Designing a minibinder against ATP synthase subunit delta

The target is the delta subunit of ATP synthase from Clostridia, or possibly one domain of it.

Target sequence: MIDESAPVYAKAMFDVAEETETTDEVLAQFSEVVKTIKENKDLSDVLKTPFILADDKKAILEKIFSDTTDIYLINFLKVLIDRKKIRYIDDVYHRFVKLVNDKKTLEKGTVYSVVALSDEEIKELEAKMSKKFSRVVKLENKIDKSLMGGVFIKIGNKEIDGTVRSRINGLKKELSKMI

The starting design is a 94-residue minibinder: DDDDAKEIISLIQKIFKLLQDDDAGEDEETQEEFIRLIIKLFSLLERIRRQGKAKEVIEKVFERLGDDPDLRELFIIFIKRFNGNPDDIFEFLQ

Backbone model:
């Protein structure tokens, strides 16, 4: 079931989880909450019916989930009940998952250079590395005066050597092949 | 404790500022912020209740709010609704 407001609720819960550093925990718990609701017809019916008071629905959620679910997520579910959006919880969950996955595709790395790179130069390197690794790459520039020139990039366990020394060695290899 | 009272006051002040903005109900970014602040406030109040500190912290909040009638009234509304029903808080947007 899809609702136009689902992105707003998903973003709000995501921002709380990020601020409190509980995103991975909330992701796992949110998955279990949605699974429990989908697998339990009586619970699903109770949460969706307009004939049960919001306070009674909240009490049911509290009894089922309070021992296994982070307090921010429980109170988020209560907000969904109050706004009459709990019926769209599956859509809200999938949008929350998308926000988490989009963040996980961000890769952070370090670019080493003899002199500080400009913001534009960093953005150009980020674009090239993002294309190369098929993910969003963000680079922090650090100075390494032992470099002769060029850049050395470290992203996770991968290293990209664009230094002058590496390029000279590459040219020597190409010339050796000609001879 | 005193840090909890300060955090509650900060959250109430931010919510009050959002409620004074006539555009609060129409802007998705403002709605996201309002929902975020509500989640945080009720989660903090629930934690304090579970710790058995509710009376002490609530008294400190009223002491620090002083004679500000708007913030005191808003906090009273949150306390009355904290018993598991934030509906009245969302009705403030109307």
């Amino acid at each position: 079931m899809i609702d136009e407001s689902a992105p707003v609720y998903a973003k709000a819960m995501f921002d709380v989880a990020e601020e409190t550093e509980t995103t991975d925990e909330v992701l796992a718990q949110f998955s279990e909450v949605v699974k429990t609701i989908k697998e339990n017809k009586d619970l699903s019916d109770v949460l969706k019916t307009p004939f049960i008071l919001a306070d009674d629905k909240k009490a049911i959620l509290e009894k089922i989930f309070s021992d296994t679910t982070d307090i921010y997520l429980i109170n988020f579910l209560k907000v969904l009940i109050d706004r009459k959006k709990i019926r769209y919880i599956d859509d809200v969950y999938h949008r929350f998952v998308k926000l988490v996955n989009d963040k996980k595709t961000l890769e952070k790395g370090t670019v080493y250079s003899v002199v500080a790179l400009s913001d534009e130069e960093i953005k150009e390197l980020e674009a090239k590395m993002s294309k190369k690794f098929s993910r969003v790459v963000k680079l922090e520039n650090k100075i390494d005066k032992s470099l002769m020139g060029g850049v050395f990039i470290k992203i996770g366990n991968k290293e990209i050597d664009g230094t002058v020394r590496s390029r000279i060695n590459g040219l020597k290899k190409e010339l050796s092949k000609m001879i | 404790d005193d840090d909890d009272a300060k955090e509650i006051i900060s959250l109430i002040q931010k919510i009050f500022k959002l409620l004074q903005d006539d555009d609060a109900g129409e802007d998705e970014e403002t709605q996201e912020e309002f929902i975020r602040l509500i989640i945080k406030l009720f989660s903090l109040l629930e934690r304090i209740r579970r710790q058995g500190k509710a009376k002490e912290v609530i008294e400190k909040v009223f002491e620090r709010l002083g004679d500000d009638p708007d913030l005191r009234e808003l906090f009273i509304i949150f306390i009355k609704r904290f018993n598991g029903n934030p509906d009245d808080i969302f009705e403030f947007l109307q």

The site lies on target helices. It combines nonpolar and aromatic residues (Val8, Tyr9, Ala12, Val16, Ile71, Tyr72, Phe76, Val79) with polar Asn75, acidic Asp15, Glu19, Glu62 and Asp82, and several basic residues. The binder meets it mainly through helix 2.

Each trial makes substitutions in the incumbent, the best binder so far, and is compared with it. All structures and outcomes here are computed, so however reasonable they seem, they remain unmeasured predictions.

1. Q: What does Arg47Met do on binder helix 2?
A: The design ranks higher and becomes the incumbent. Arg47 only grazes target Ile71 and Tyr72, whereas methionine settles against both. A flexible, uncharged side chain probably suits these hydrophobic neighbours better.

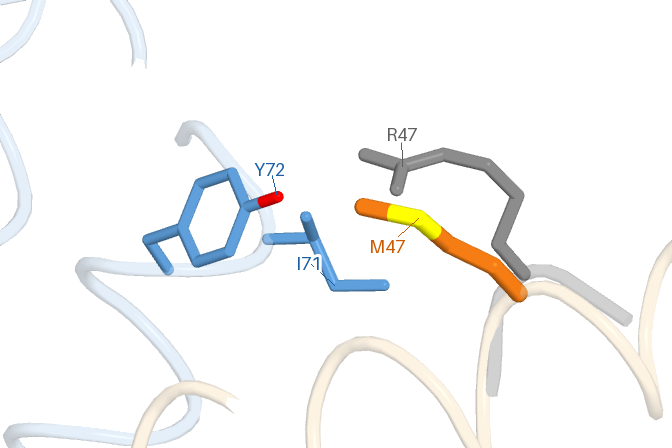
Arg47Met is shown with the old side chain in gray, the new one in orange, and target Ile71 and Tyr72 in blue. These views use one predicted model apiece and draw its polar contacts as dashes; a bond that most other predictions lack is treated as absent in the text.

2. Q: How does Ser43Lys+Arg50Glu fare on the same helix?
A: It ranks far lower, with no reliable placement on the target. In the incumbent, Ser43 rests on target Tyr72 and hydrogen-bonds to Asn75, while binder Arg50 forms a salt bridge with target Glu62. Lysine may crowd the first spot and glutamate may be repelled at the second, but their effects cannot be separated.

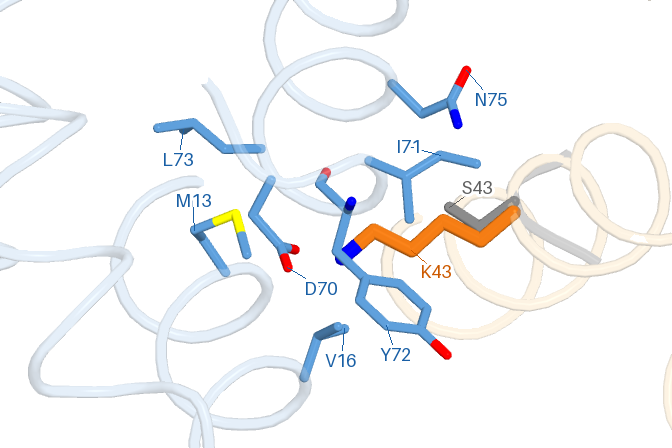
Ser43Lys is laid onto the earlier design's pose, near target Ile71, Tyr72 and Asn75.

3. Q: What follows from Arg36Leu, also on helix 2?
A: Predicted affinity falls sharply, and the binding arrangement becomes uncertain. Arg36 lies against target Val16 and pairs with Glu19. Leucine could supply nonpolar contact but no salt bridge, which suggests that the positive charge matters.

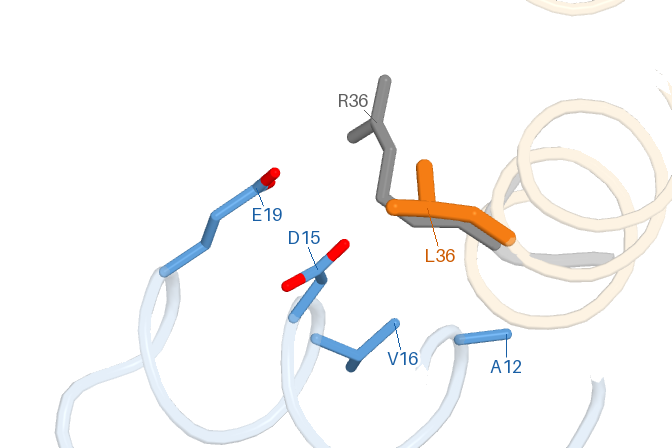
Arg36Leu appears beside target Ala12, Asp15, Val16 and Glu19.

4. Q: Does Glu32Met on helix 2 change the ranking?
A: It stays about level, and the incumbent remains. Both side chains lie against target Val8 and Lys11, so methionine removes a charge without finding a new partner.

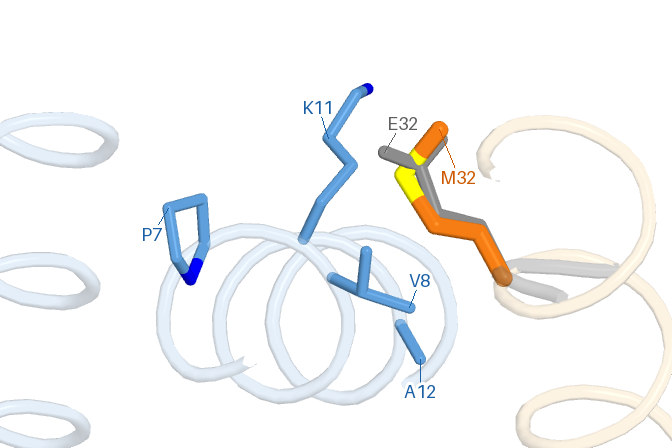
Glu32Met is drawn with target Val8, Lys11 and Ala12.

5. Q: What happens with Arg36Met+Ser43Met+Met47Trp?
A: The variant ranks far lower and has no dependable bound structure. It gives up the charge that pairs with target Glu19 and the hydroxyl that bonds to Asn75, and brings a bulky ring to the position facing Ile71 and Tyr72. Any of these could contribute.

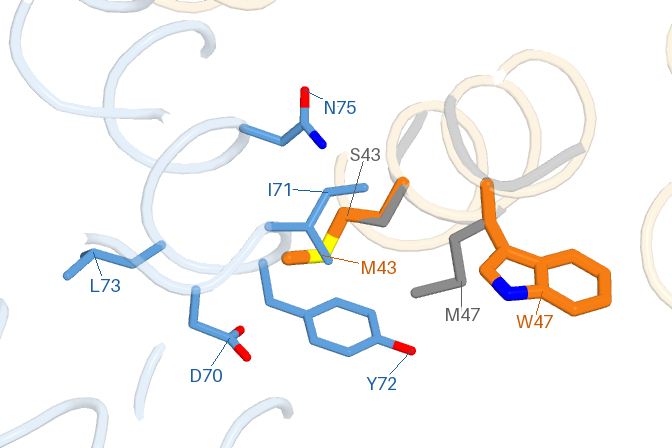
Ser43Met+Met47Trp is overlaid on the earlier design's pose, beside target Ile71, Tyr72 and Asn75.

6. Q: How does Glu32Asp+Ile35Leu on helix 2 compare?
A: Predicted affinity falls steeply, and the new contacts cannot be trusted. Binder Glu32 normally meets target Val8 and Lys11, and binder Ile35 meets target Tyr9 and Ala12. Shortening one side chain while moving the branch of the other may spoil the fit, though neither can be blamed individually here.

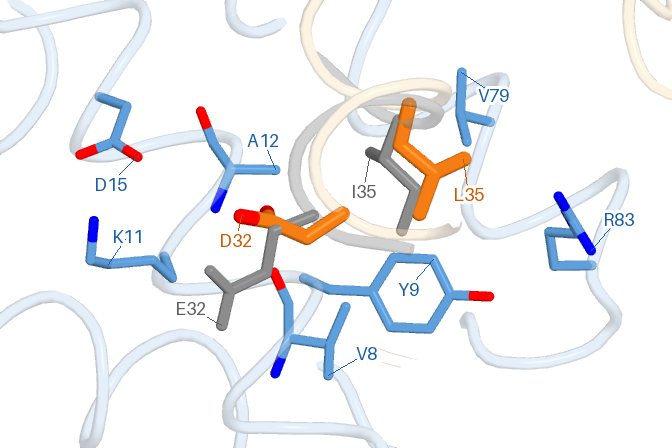
Glu32Asp+Ile35Leu is shown among target Val8, Tyr9, Lys11 and Ala12.

7. Q: What is the effect of Arg36Lys+Phe42Tyr on helix 2?
A: Predicted affinity rises, and both substitutions carry forward. Lys36 keeps the contact with target Val16 and the salt bridge to Glu19, now also lying against that glutamate. Like phenylalanine, binder Tyr42 rests on target Asn75, but it adds contact with Val79 and a hydrogen bond to Asp82. Its hydroxyl is a plausible source of the gain, although lysine may share the credit.

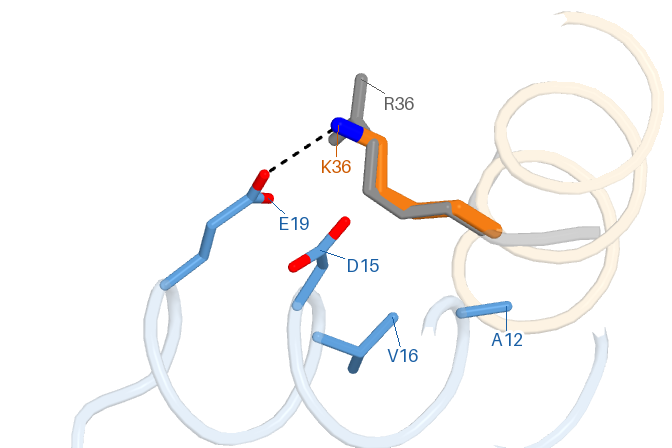
Arg36Lys is pictured with target Asp15, Val16 and Glu19.

8. Q: Where does Glu46Val on helix 2 rank?
A: It ranks lower, so glutamate stays. Valine keeps the contact with target Ile71 and removes a negative charge close to target Glu62. That looks favorable, and the contacts do not explain the loss.

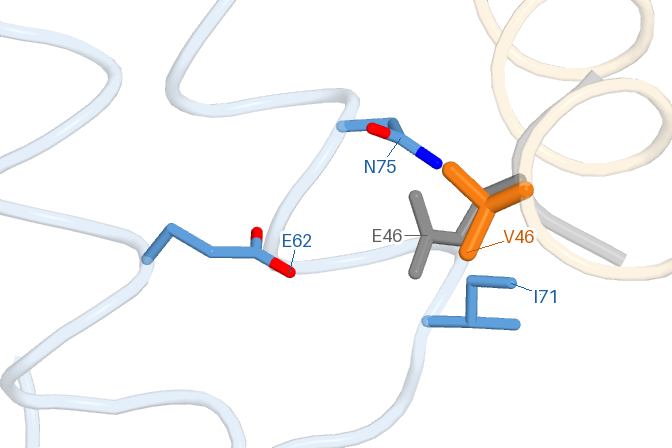
Glu46Val appears with target Glu62, Ile71 and Asn75.

9. Q: What comes of Asn83Gly on binder helix 4?
A: The ranking is essentially unchanged, and glycine is not adopted. Asparagine only brushes target Lys78 and glycine has no lasting contact, so little seems to be at stake.

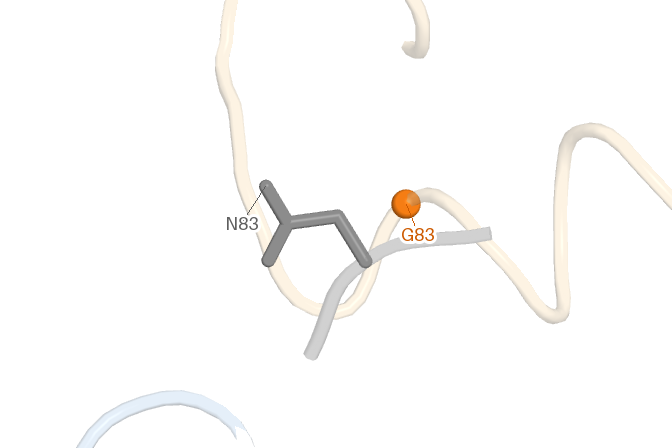
Asn83Gly is shown with the old binder laid onto the new pose and no target residue near enough to draw.

10. Q: How does Glu32Met behave now that the binder carries Lys36 and Tyr42?
A: Predicted affinity again holds steady, and Glu32 stays. Methionine touches target Lys11 and Ala12 instead of Val8 and Lys11, while binder Lys36 shifts its packing from target Glu19 to Asp15. These exchanges appear to balance.

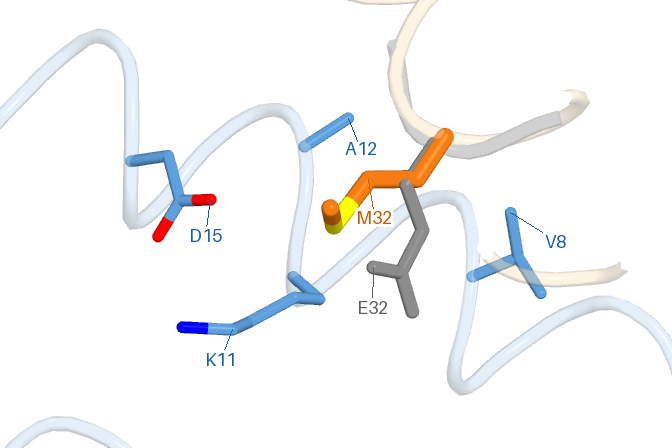
Glu32Met is seen beside target Val8, Lys11, Ala12 and Asp15.

11. Q: What does Ser43Asn do?
A: The design ranks far lower. Asparagine preserves the contact with target Tyr72 and the hydrogen bond to Asn75, but binder Lys36, Ile39 and Met47 lose their packing against target Glu19, Tyr72 and Ile71, respectively. The larger side chain probably keeps the helix from seating closely.

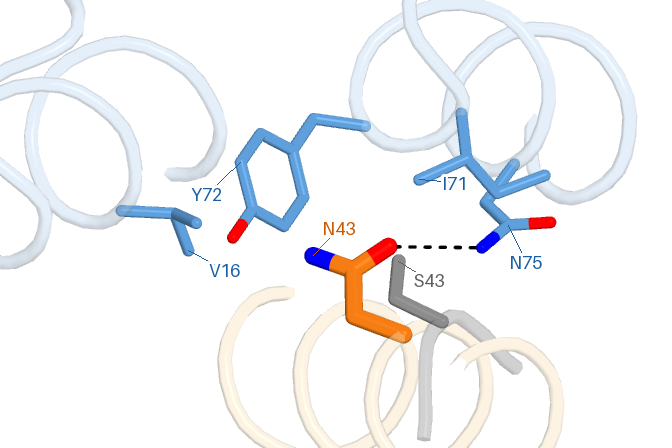
Ser43Asn is drawn among target Val16, Ile71, Tyr72 and Asn75.

12. Q: How does Phe34Tyr on helix 2 fare?
A: It ranks higher and gives the new incumbent. Either ring barely reaches target Arg83. Elsewhere, binder Gln31 gains a hydrogen bond to that arginine, and binder Arg49 comes near the like charge of target Lys78. The benefit may be indirect, since the ring's own contacts do not account for it.

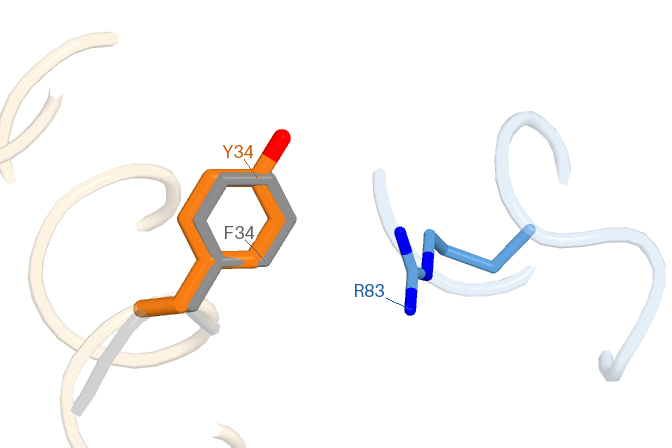
Phe34Tyr is shown with target Arg83.

13. Q: What results from Ser43Gly+Met47Phe+Asn83Met?
A: Predicted affinity falls a long way, leaving no trustworthy placement. Glycine cannot make serine's side-chain bond to target Asn75 and may loosen the helix, while phenylalanine is stiffer than methionine against target Ile71 and Tyr72. Binder Asn83 only skims target Asp55 beforehand. The helix 2 substitutions are likelier causes, but none is isolated.

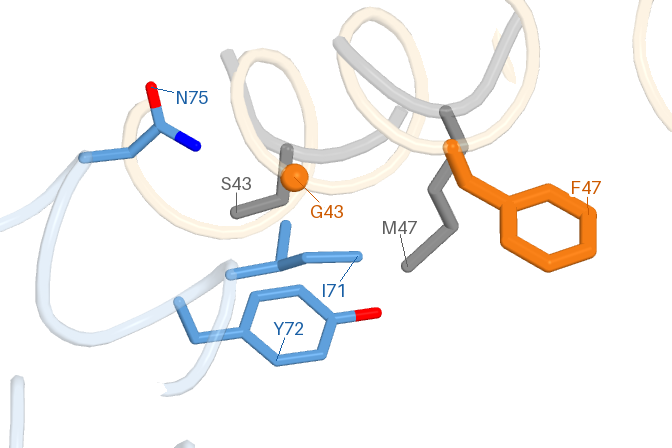
Ser43Gly+Met47Phe appears beside target Ile71, Tyr72 and Asn75.

14. Q: Does Arg49Tyr+Asn83Gln, on helices 2 and 4, move the ranking?
A: The result is roughly a tie, so the incumbent stands. Neither new residue keeps in touch with the target. Losing Arg49 removes both a salt bridge to target Glu62 and a likely repulsion from Lys78, while binder Glu46 gains a hydrogen bond to target Asn75. These effects may cancel.

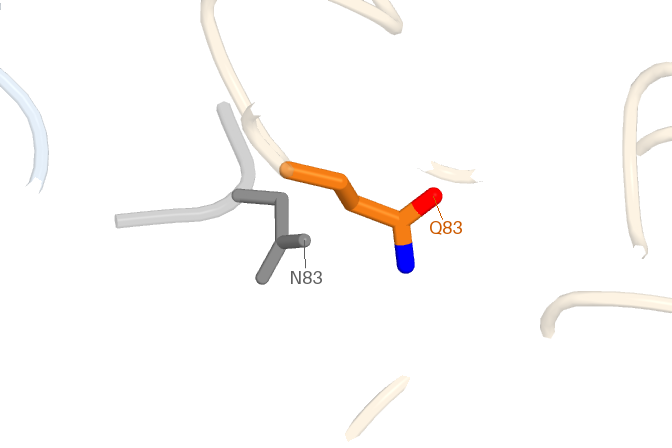
Asn83Gln is pictured with no target residue close enough to include.

15. Q: What happens with Ile39Glu+Tyr42Asp on helix 2?
A: The variant ranks far lower and cannot be placed with confidence. Binder Ile39 nestles among target Ala12, Val16, Tyr72 and Phe76, while binder Tyr42 lies on target Asn75, Lys78 and Val79 and bonds to Asp82. Burying one acid in a hydrophobic patch and putting another near an aspartate could both be costly.

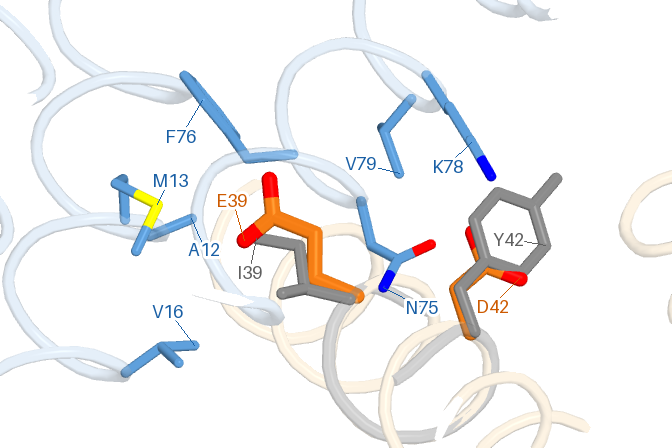
Ile39Glu+Tyr42Asp is laid onto the earlier design's pose, near target Val16, Asn75, Phe76 and Val79.

16. Q: How does Ile35Leu do alone?
A: It ranks about the same and is not kept. Leucine retains target Tyr9 and Ala12 and adds Val8, but binder Gln31, Ile38 and Arg49 lose their links to target Arg83, Val79 and Glu62, respectively. This points to Glu32Asp, or the combination, as the problem in trial 6, although the incumbent has since changed.

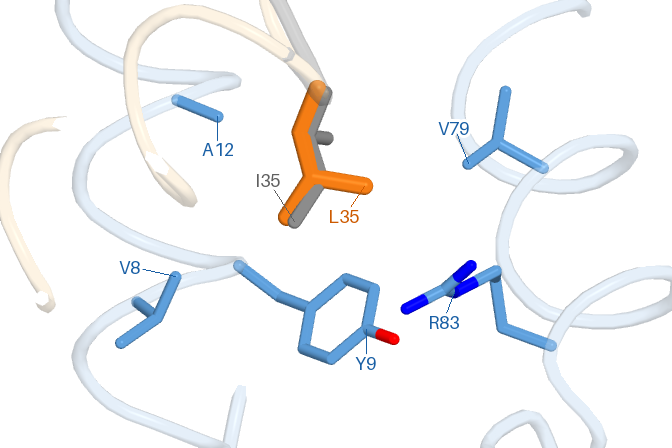
Ile35Leu is shown among target Val8, Tyr9, Ala12 and Val79.

17. Q: What does Lys17Ala+Glu32Ile+Arg64Ala do?
A: Predicted affinity rises, and all three carry forward. Binder positions 17 and 64, on helices 1 and 3, have no lasting target contact before or after. Ile32 keeps target Val8 and Lys11, adds Ala12, and removes a negative charge near Asp15. Binder Lys36 trades packing on target Glu19 for Ala12 and Asp15, and now forms salt bridges with both acids. Binder Gln31 and Arg49 lose their bonds to target Arg83 and Glu62. Since methionine at 32 makes little difference, isoleucine's shape may matter more than charge removal, but the alanines could also contribute.

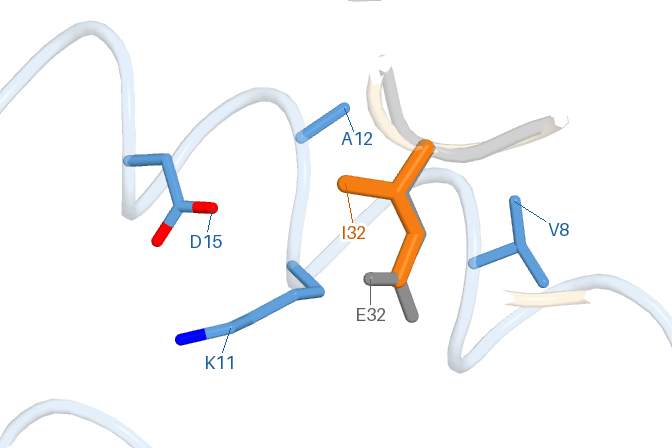
Glu32Ile is drawn with target Val8, Lys11, Ala12 and Asp15.

18. Q: Where does Gln31Met+Lys36Arg on helix 2 rank?
A: It comes out about even, and the incumbent stays. Met31 rests on target Val8, which glutamine only brushes, and binder Lys40 gains packing on target Glu19. Binder Arg36 keeps target Val16 and Glu19 but loses Ala12 and Asp15, perhaps offsetting those gains.

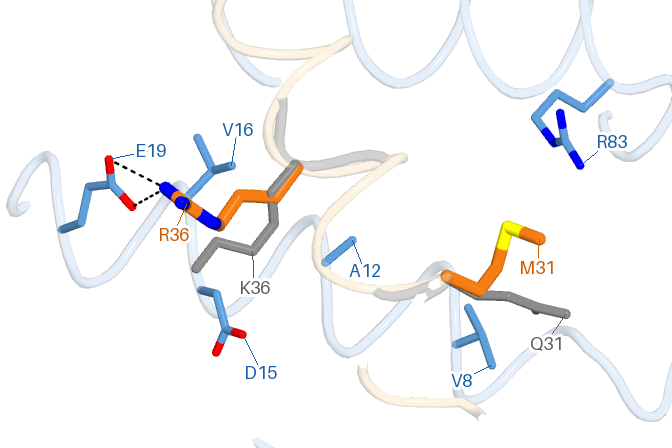
Gln31Met+Lys36Arg appears with target Val8, Asp15, Val16 and Glu19.

The best design comes from trial 17 and ranks far higher than the start. It carries Lys17Ala+Glu32Ile+Phe34Tyr+Arg36Lys+Phe42Tyr+Arg47Met+Arg64Ala, and its interface is predicted with confidence.

Final sequence: DDDDAKEIISLIQKIFALLQDDDAGEDEETQIEYIKLIIKLYSLLEMIRRQGKAKEVIEKVFEALGDDPDLRELFIIFIKRFNGNPDDIFEFLQ

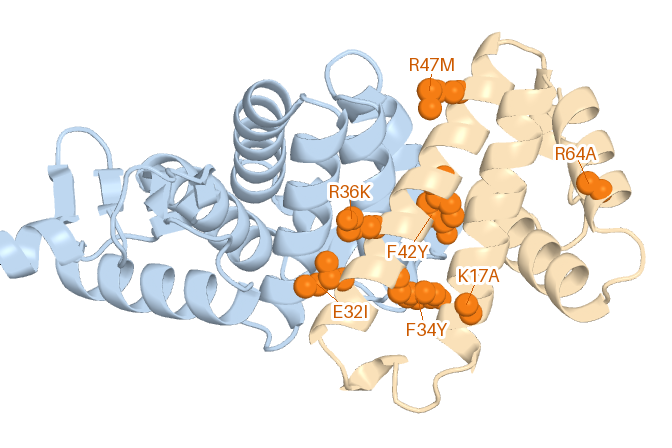
The whole final complex shows the target in pale blue, the binder in pale orange, and side chains that differ from the start as orange spheres.

What does this target want from a binder? The predictions favor a helix with a nonpolar face: binder Ile32, Ile35, Ile38 and Ile39 cover the target surface that includes Val8, Ala12, Val16, Phe76 and Val79, while binder Met47 meets target Ile71. They also favor specific polar partners. Binder position 36 suits a long, positive side chain, lysine or arginine, reaching target Glu19 alongside binder Lys40. Tyrosine at 42 combines packing with a hydrogen bond to target Asp82, and a small serine at 43 bonds to target Asn75. Binder Tyr34 and Glu46 are preferred to the alternatives tried, for less obvious reasons.

The predictions disfavor removing the charge at 36, introducing acids at 39 and 42 together, and combining Asp32 with Leu35. Every variant that replaces Ser43 ranks far lower, although only asparagine is tested alone, so the modelled interface argues for leaving that serine in place.